The target was a C4-type zinc ribbon domain-containing protein from Verrucomicrobiota, possibly just one domain of it.

Target sequence: MNELIRNLLKLQSLEFSKTAQDSEKEIEALRALVPPPILGHYDRLRARAKKGVSAVRNQVCTGCHVQVPRAVEINIMHGEDIQICENCGRYLYLPDASEPELPEVQPSGKAGVKTRRRPKAVAVA

The site combined a helical face, including Pro37, Ile38, His41, Arg44 and Arg48, with the loop from Asp81 to Gly89 and the strand residue Tyr91. A 94-residue minibinder met it with its third and fourth helices.

Starting binder: NKEKIEAEKIIEKRLERLLDEAEKKRSLKEFRIRIRRFRRYVYRLFRKYGFEESDAWLIDWMLKQMKKAFEKGDYKRMRRLARRYMRMLMEDDQ

Predicted structure:
């Protein structure tokens, strides 16, 4: 998986978490690692309350549930260019075999992303 | 800001003409010339009306995907990509 995508995924996990306020320094550091044009497009989606990165599973963008063309999937495998979904604009990645197996089946998972349950319930306005 | 909205409409109109000519002519050489002219025009307007690096990146991404689709003769896909990426660029959270 591309290092840029890893940074975006970590940034996304922090910024969409209820504990985002506790991670301000880490968020700032991650944002500094992302090239400005890439971060700007991620922020465009975030401003619309949309996560900027989604996995491709079974040739489907898990963010918008639209099929991803085979050519785009192949380009992600090659890792030369970052790819975005042609329907929703989210950055795409393929889960690799070393990522944790799904601990439990998600037959009807919400919005395609299962975030960890928060260990503390800190409300952020 | 109304001037920016009008410029965006002109960009869309120029993009549609580019797509029409690309499908009609089916010449890679002419397509590359038209893409370069379109890009230069859009960049000039972006500089005038508030250009962000992410806007430039998205335009370049769109043009790259259009070229790939054109080279495979998939003109329907080329149009869909162009229109979708332009909407992403011009979409507003107002």
């Amino acid at each position: 998986m591309n290092e840029l995508i890893r940074n975006l995924l970590k940034l996304q996990s922090l910024e969409f978490s209820k504990t985002a306020q506790d991670s301000e320094k880490e968020i700032e550091a991650l944002r500094a690692l992302v090239p400005p044009p890439i971060l700007g497009h991620y922020d465009r989606l975030r401003a619309r309350a949309k996560k900027g990165v989604s996995a491709v599973r079974n040739q489907v963008c898990t963010g918008c549930h639209v099929q991803v063309p085979r050519a785009v999937e192949i380009n992600i495998m090659h890792g030369e260019d970052i790819q975005i979904c042609e329907n929703c604009g989210r950055y795409l990645y393929l889960p690799d075999a070393s990522e944790p197996e799904l601990p439990e089946v998600q037959p009807s998972g919400k919005a395609g992303v299962k975030t960890r349950r928060r260990p503390k319930a800190v409300a952020v306005a | 800001n109304k001037e920016k909205i009008e410029a965006e409409k002109i960009i869309e109109k120029r993009l549609e003409r580019l797509l029409d000519e690309a499908e009609k002519k089916r010449s890679l050489k002419e397509f590359r010339i038209r893409i370069r002219r379109f890009r230069r025009y859009v960049y000039r307007l972006f500089r005038k009306y508030g250009f962000e690096e992410s806007d430039a990146w998205l335009i370049d991404w769109m043009l790259k995907q259009m070229k790939k689709a054109f080279e495979k003769g998939d003109y329907k896909r080329m149009r869909r990509l162009a229109r979708r990426y332009m909407r992403m660029l011009m979409e507003d959270d107002q």

All structures and binding outcomes here were computed, and none was measured. Each variant changed the best binder so far, called the parent.

## Variant 1: positions 53 and 85

Glu53Ser and Tyr85Phe altered a helix 3 glutamate resting on target Pro37 and a helix 4 tyrosine lying against target Ile84 and Glu86. Adding them was predicted to make binding far weaker. No reliable pose emerged, and neither change could be blamed alone.

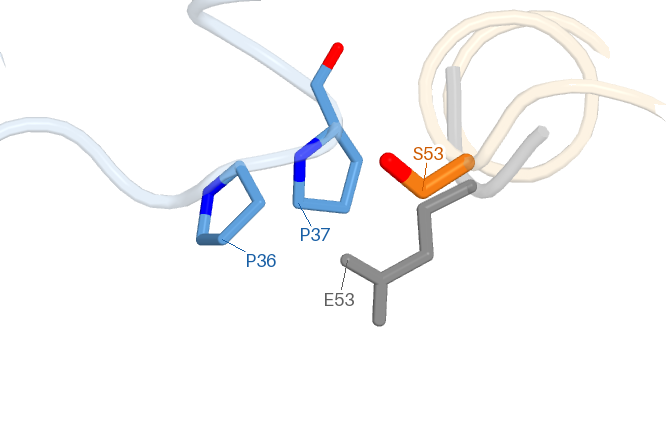
Glu53Ser near target Pro36 and Pro37, with the old side chain gray, the new one orange and target residues blue. Dashes in these pictures mark polar contacts in a single prediction; the description keeps to bonds found in a majority of the models.

## Variant 2: position 85

Tyr85His alone put a smaller ring in place of the one against target Ile84 and Glu86. With it, the binder's engagement was expected to be severely impaired. The binding mode became uncertain, suggesting that this parent relied on tyrosine to cover the loop.

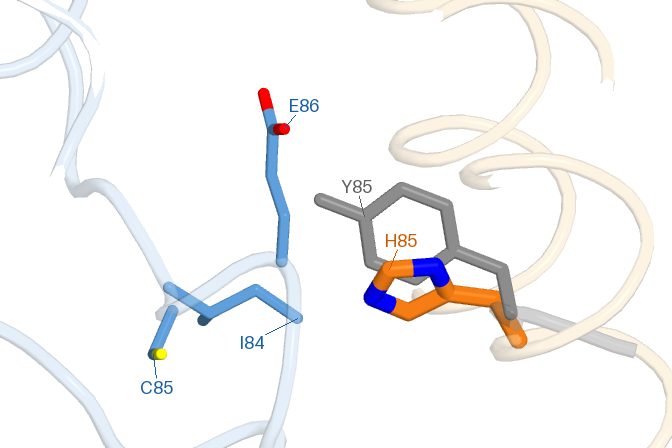
Tyr85His beside target Ile84, Cys85 and Glu86.

## Variant 3: positions 58, 81, 84 and 93

Leu58Phe, Leu81Gln, Arg84Ile and Asp93Asn replaced residues that touched target His41, Glu86, Asn87 and, faintly, Arg48, respectively. Once they were introduced, the modelled interaction weakened sharply. Without a dependable structure, their effects could not be separated.

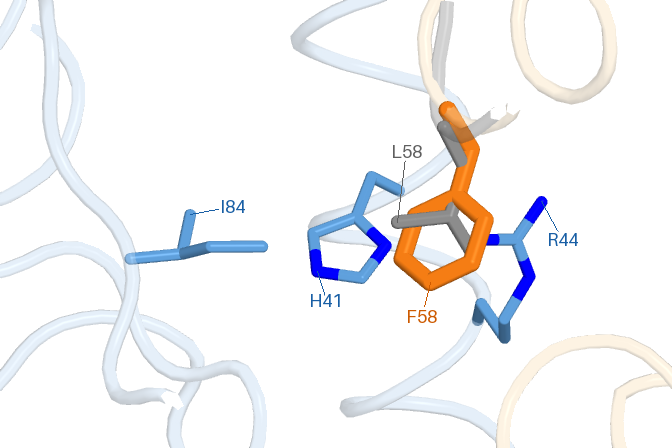
Leu58Phe near target His41, Arg44 and Ile84.

## Variant 4: positions 68, 77, 91 and 93

This variant combined Lys68Arg, Arg77Asp, Glu91Arg and Asp93Leu. Arg77 had met target Pro69 and paired with Glu86, Glu91 lay against target Arg48, and Lys68 and Asp93 grazed target Asn75 and Arg48. Predicted binding declined steeply.

Arg68 gained a salt bridge to target Asp81, but Asp77 and Leu93 made no lasting contact, and Arg91 only brushed target Asn87. Reversing charges opposite target Glu86 and Arg48 plausibly contributed.

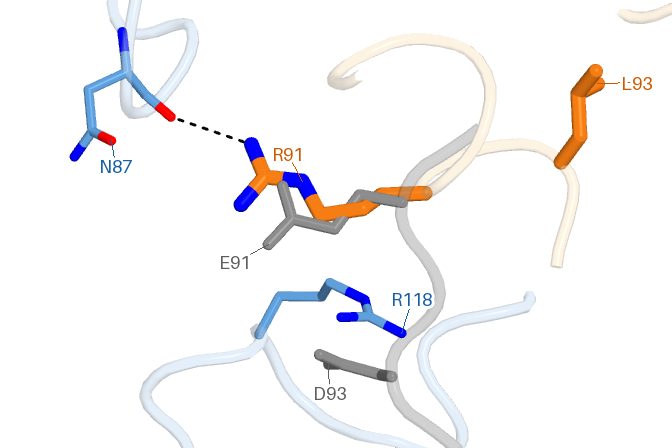
Glu91Arg and Asp93Leu with target Asn87 and Arg118.

## Variant 5: position 91

Glu91Asn shortened and neutralized the helix 4 residue against target Arg48. Affinity was estimated to be lower than the parent's. Asn91 lost touch with the target, and binder Met88 gave up its backbone hydrogen bond to Arg48 and its contact with target Cys88. Glutamate's reach and charge probably helped seat this end of the helix.

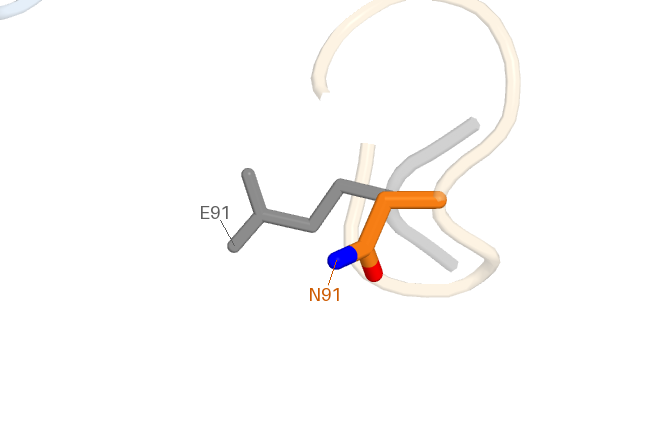
Glu91Asn, with no target residue close enough to draw.

## Variant 6: positions 58 and 84

Leu58Glu and Arg84Lys changed the residues against target His41 and Asn87. Adding the pair was expected to weaken binding greatly. No trustworthy pose remained. A charge replacing a nonpolar contact seemed the likelier cause, though it was not isolated.

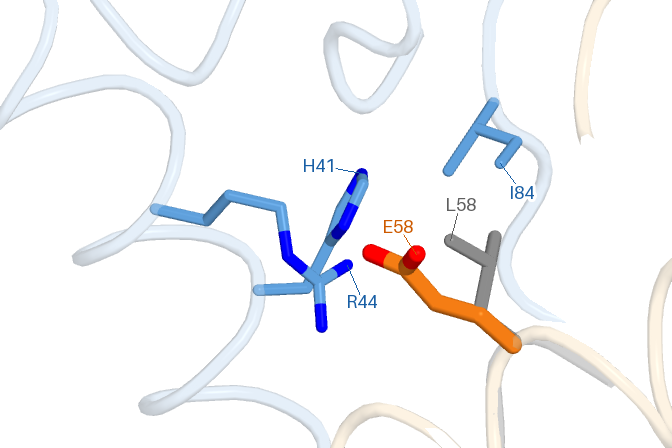
Leu58Glu near target His41, Arg44 and Ile84.

## Variant 7: positions 77, 84, 85 and 93

Arg77Thr, Arg84Gly and Tyr85Phe altered helix 4 contacts with target Pro69, Ile84, Glu86 and Asn87, while Asp93Asn changed a residue grazing target Arg48. With these, predicted engagement was badly impaired.

Thr77, Phe85 and Asn93 held no stable contact, and Gly84 scarcely reached target Glu86. Helix 4 had apparently lost much of its hold on the loop, including Arg77's salt bridge.

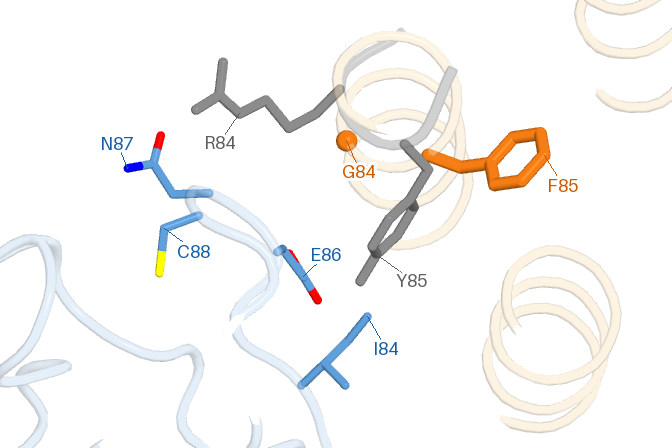
Arg84Gly and Tyr85Phe beside target Ile84, Glu86, Asn87 and Cys88.

## Variant 8: positions 53 and 58

Glu53Gln and Leu58Asp replaced the helix 3 residues on target Pro37 and His41. Once both were in, the computed interaction became far weaker. The binder could not be placed with confidence. As with Leu58Glu, an acid may have suited this spot poorly, but again it had company.

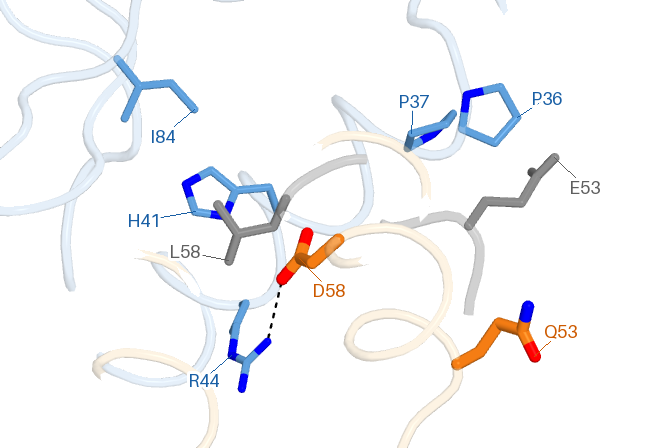
Leu58Asp and Glu53Gln near target Pro37, His41, Arg44 and Ile84.

## Variant 9: positions 57, 61, 65 and 77

Trp57Phe, Trp61Lys, Gln65Arg and Arg77His came together. Trp57 had lain among target Pro37, Ile38, His41, Ile84 and Tyr91, and Trp61 along target Ile82 to Ile84. Gln65 had no regular partner, while Arg77 met target Pro69 and Glu86. Predicted binding improved, and this became the parent.

Phe57 kept most of the hydrophobic patch, trading target Pro37 for Ile82, and Lys61 hydrogen-bonded to the Ile82 backbone. Target Glu86 took a hydrogen bond from His77 and salt bridges from Arg65 and binder Arg84. Polar groups probably matched the loop's exposed backbone and acid better, though no single change could be credited.

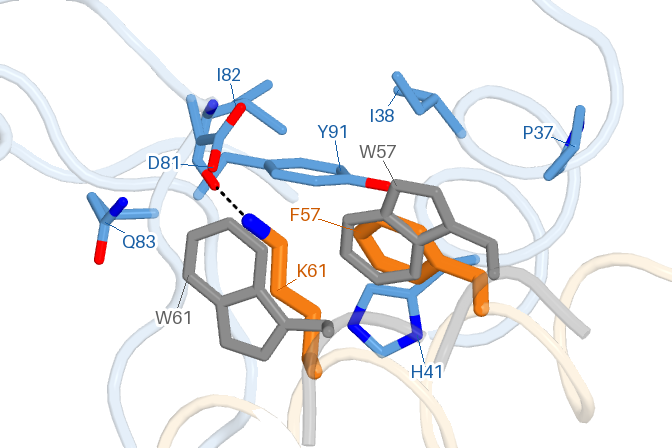
Trp57Phe and Trp61Lys among target Ile38, His41, Ile82, Gln83 and Tyr91.

## Variant 10: position 55

Asp55Glu lengthened the helix 3 acid that formed a salt bridge with target Arg44. Estimated affinity was far below the parent's. Glu55 hardly touched Arg44, which paired with binder Asp92 instead, and binder Arg80 lost its bridge to target Glu86. The charge was unchanged, so the pairing seemed to depend on aspartate's length.

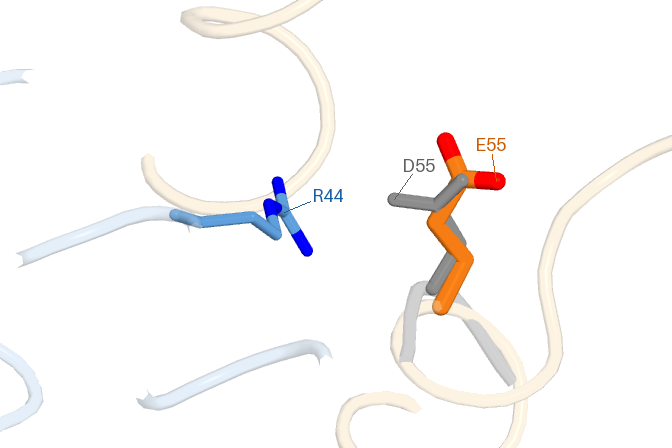
Asp55Glu beside target Arg44.

## Variant 11: positions 85 and 88

Tyr85His and Met88Ile both lay on helix 4. Tyr85 had covered target Ile84 and Glu86, while Met88 touched target Glu86 and Gly89 and bonded through its backbone to Arg44. Adding them was predicted to tighten binding, and both were carried forward.

His85 kept the Glu86 contact, and Ile88 settled on target Cys88 with a backbone hydrogen bond to Arg48. Binder Lys61 and Arg65 now lay against target Ile84, with Arg65 bonding to its backbone instead of pairing with Glu86. Tyr85His had fared badly alone in the starting binder, so its new neighbours perhaps made tyrosine dispensable.

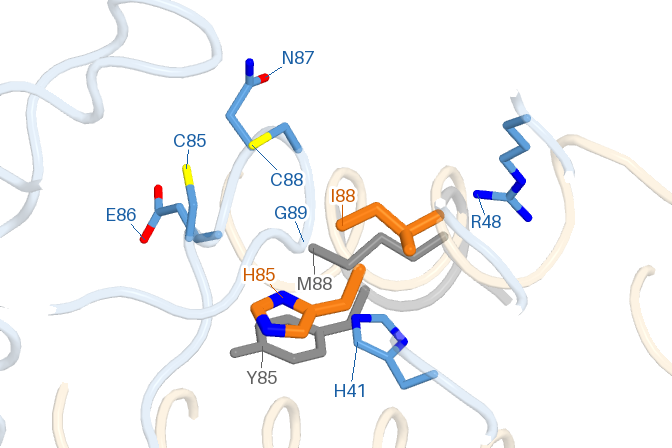
Met88Ile and Tyr85His near target Arg48, Glu86, Cys88 and Gly89.

## Variant 12: positions 72 and 88

Lys72Val changed a residue grazing target Ala71, and Ile88Val trimmed the one that sat on target Cys88 and bonded to Arg48. With both, engagement was expected to be much poorer.

Val72 had no persistent contact. Val88 still reached Cys88, but its backbone bond to Arg48 disappeared, as did binder Glu91's packing there. The smaller side chain may have reseated helix 4, although Lys72Val could share the blame.

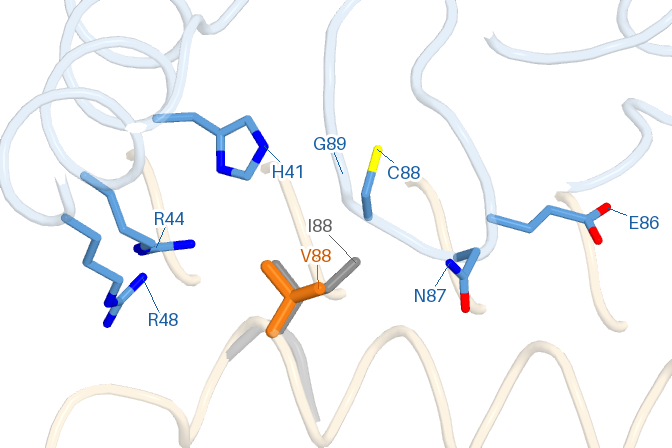
Ile88Val near target Arg48, Cys88 and Gly89.

## Variant 13: positions 88 and 89

Ile88Met restored methionine at the contact with target Cys88, and Leu89Asp replaced a leucine just reaching target Arg44 and Arg48. Once they were introduced, the modelled interaction weakened greatly. No credible pose was found. Earlier parents had tolerated Met88, so suspicion leaned toward Asp89, which may have destabilized the binder's helix.

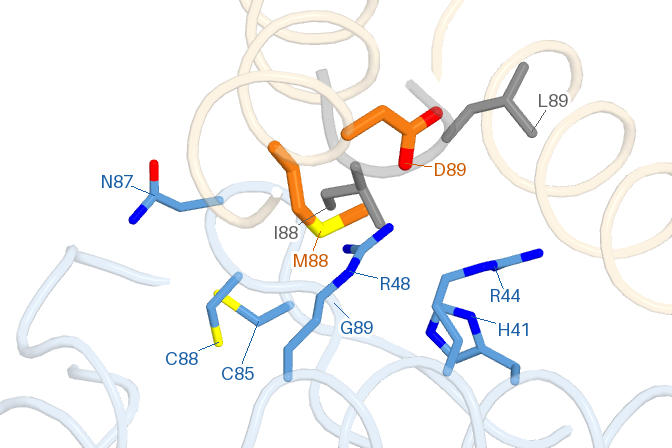
Ile88Met and Leu89Asp near target Arg44, Arg48 and Cys88.

## Variant 14: positions 53 and 92

Glu53Asn shortened the residue on target Pro37, and Asp92Trp replaced an acid paired with target Arg48. Predicted binding fell sharply.

Asn53 kept its contact, and Trp92 lay against target His41 and Arg44. However, Arg48 lost its bridges to binder positions 91 and 92 and its bond to the Ile88 backbone. The added bulk probably could not replace those polar links.

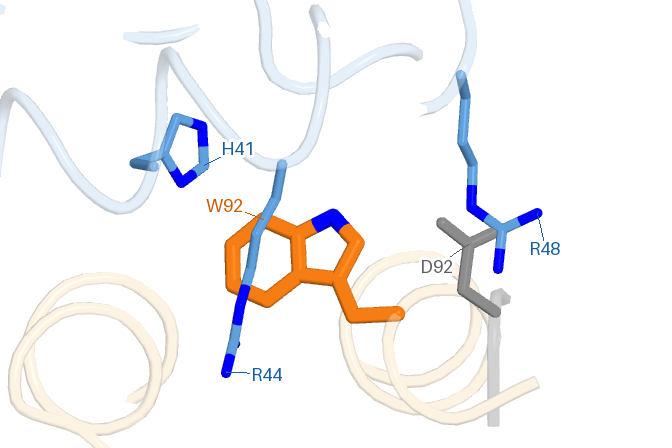
Asp92Trp beside target His41, Arg44 and Arg48.

## Variant 15: position 93

Asp93Asn neutralized a residue near the binder's C-terminus that had no steady partner. Affinity was estimated to be higher than the parent's, and the change was kept.

Asn93 hydrogen-bonded to target Arg44, and binder Leu58 regained target His41, though some contacts with Arg48 were lost. The amide may have seated the helix end better, but the contacts did not explain why it outdid an acid. Its earlier appearances, in variants 3 and 7, had been confounded by other changes.

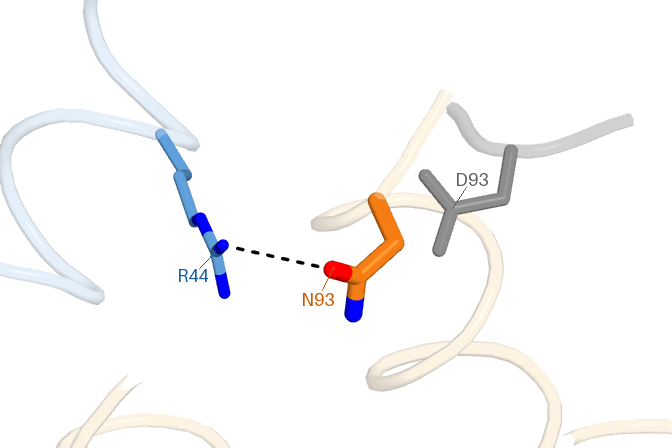
Asp93Asn beside target Arg44.

## Variant 16: positions 58, 65, 84 and 88

This variant carried Leu58Val, Arg65Phe, Arg84Gln and Ile88Leu. On the target, Leu58 had touched His41, Arg65 bonded to Gln83 and the Ile84 backbone, Arg84 met Asn87 and paired with Glu86, and Ile88 covered Cys88 and Gly89. Adding them was predicted to make binding much weaker. The pose was unreliable, plausibly in part because both arginines had helped hold the loop.

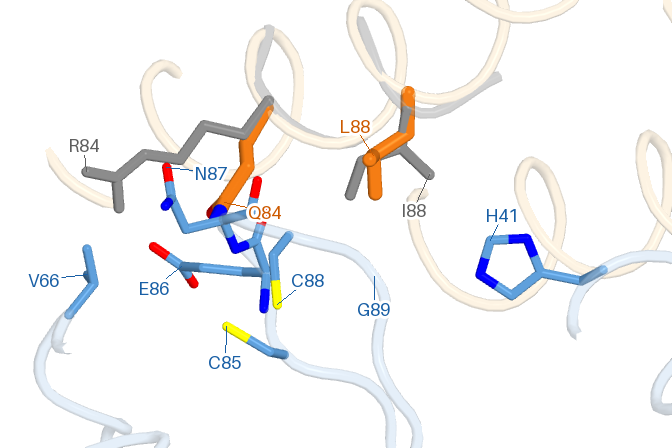
Ile88Leu and Arg84Gln near target Glu86, Asn87, Cys88 and Gly89.

## Variant 17: positions 57, 65, 88 and 92

Phe57Trp, Arg65Leu, Ile88Phe and Asp92Trp reached across the interface. Phe57 had occupied the hydrophobic patch, Arg65 and Ile88 held the target loop, and Asp92 bonded to target His41, Arg44 and Arg48. With these changes, expected engagement was heavily impaired. No convincing complex formed, perhaps through both crowding and lost hydrogen bonds.

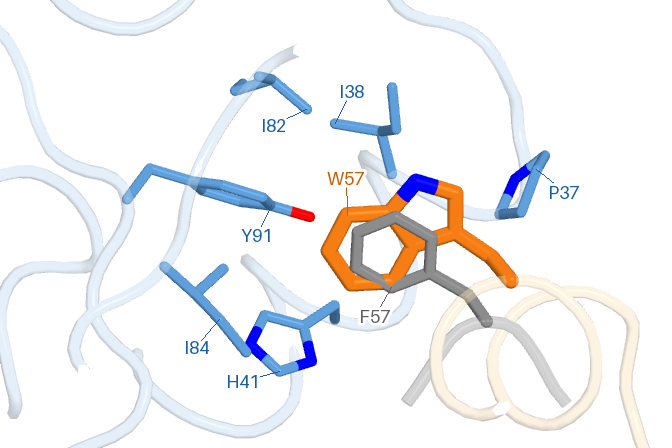
Phe57Trp among target Ile38, Ile82, Ile84 and Tyr91.

## Variant 18: positions 58 and 65

Leu58Phe enlarged the residue on target His41, and Arg65Gln replaced the one bonded to target Gln83 and Ile84. Once both were introduced, the computed interaction weakened drastically. With no dependable pose, crowding by phenylalanine and glutamine's shorter reach both remained possible causes.

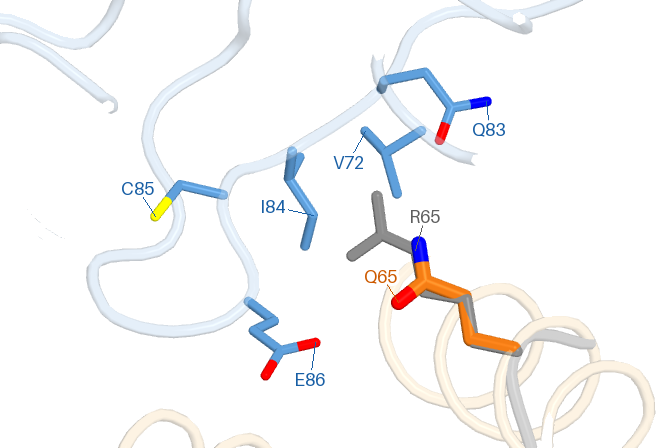
Arg65Gln near target Gln83, Ile84 and Glu86.

## What the target wanted

The best design was variant 15, carrying Trp57Phe, Trp61Lys, Gln65Arg, Arg77His, Tyr85His, Met88Ile and Asp93Asn. It had a confidently modelled interface and far better predicted binding than the start.

Final binder: NKEKIEAEKIIEKRLERLLDEAEKKRSLKEFRIRIRRFRRYVYRLFRKYGFEESDAFLIDKMLKRMKKAFEKGDYKHMRRLARRHMRILMEDNQ

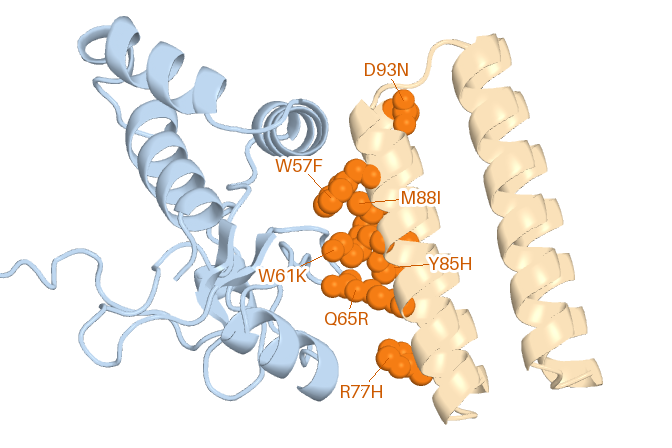
The final complex, with the target pale blue, the binder pale orange and side chains that differ from the start as orange spheres.

The predictions favored moderately sized hydrophobic side chains at the core: binder Phe57 on target Ile38, Ile82, Ile84 and Tyr91, Leu58 on target His41, and Ile88 on target Cys88 and Gly89. Along the target loop they favored basic residues and hydrogen-bond donors, with binder Lys61 and Arg65 reaching the backbone, Lys64 pairing with target Asp81, and His77, Arg80, Arg84 and His85 gathered around target Glu86. Opposite target Arg44 and Arg48 they favored acidic and neutral polar residues: binder Ser54, Asp55, Glu91, Asp92 and Asn93.

Single changes argued against lengthening Asp55, replacing Glu91 with asparagine, or introducing His85 into the starting binder on its own. Combined changes argued, less firmly, against replacing Leu58 or Arg65, putting an acid at binder position 77 or 89, or trading Asp92 for a bulky aromatic.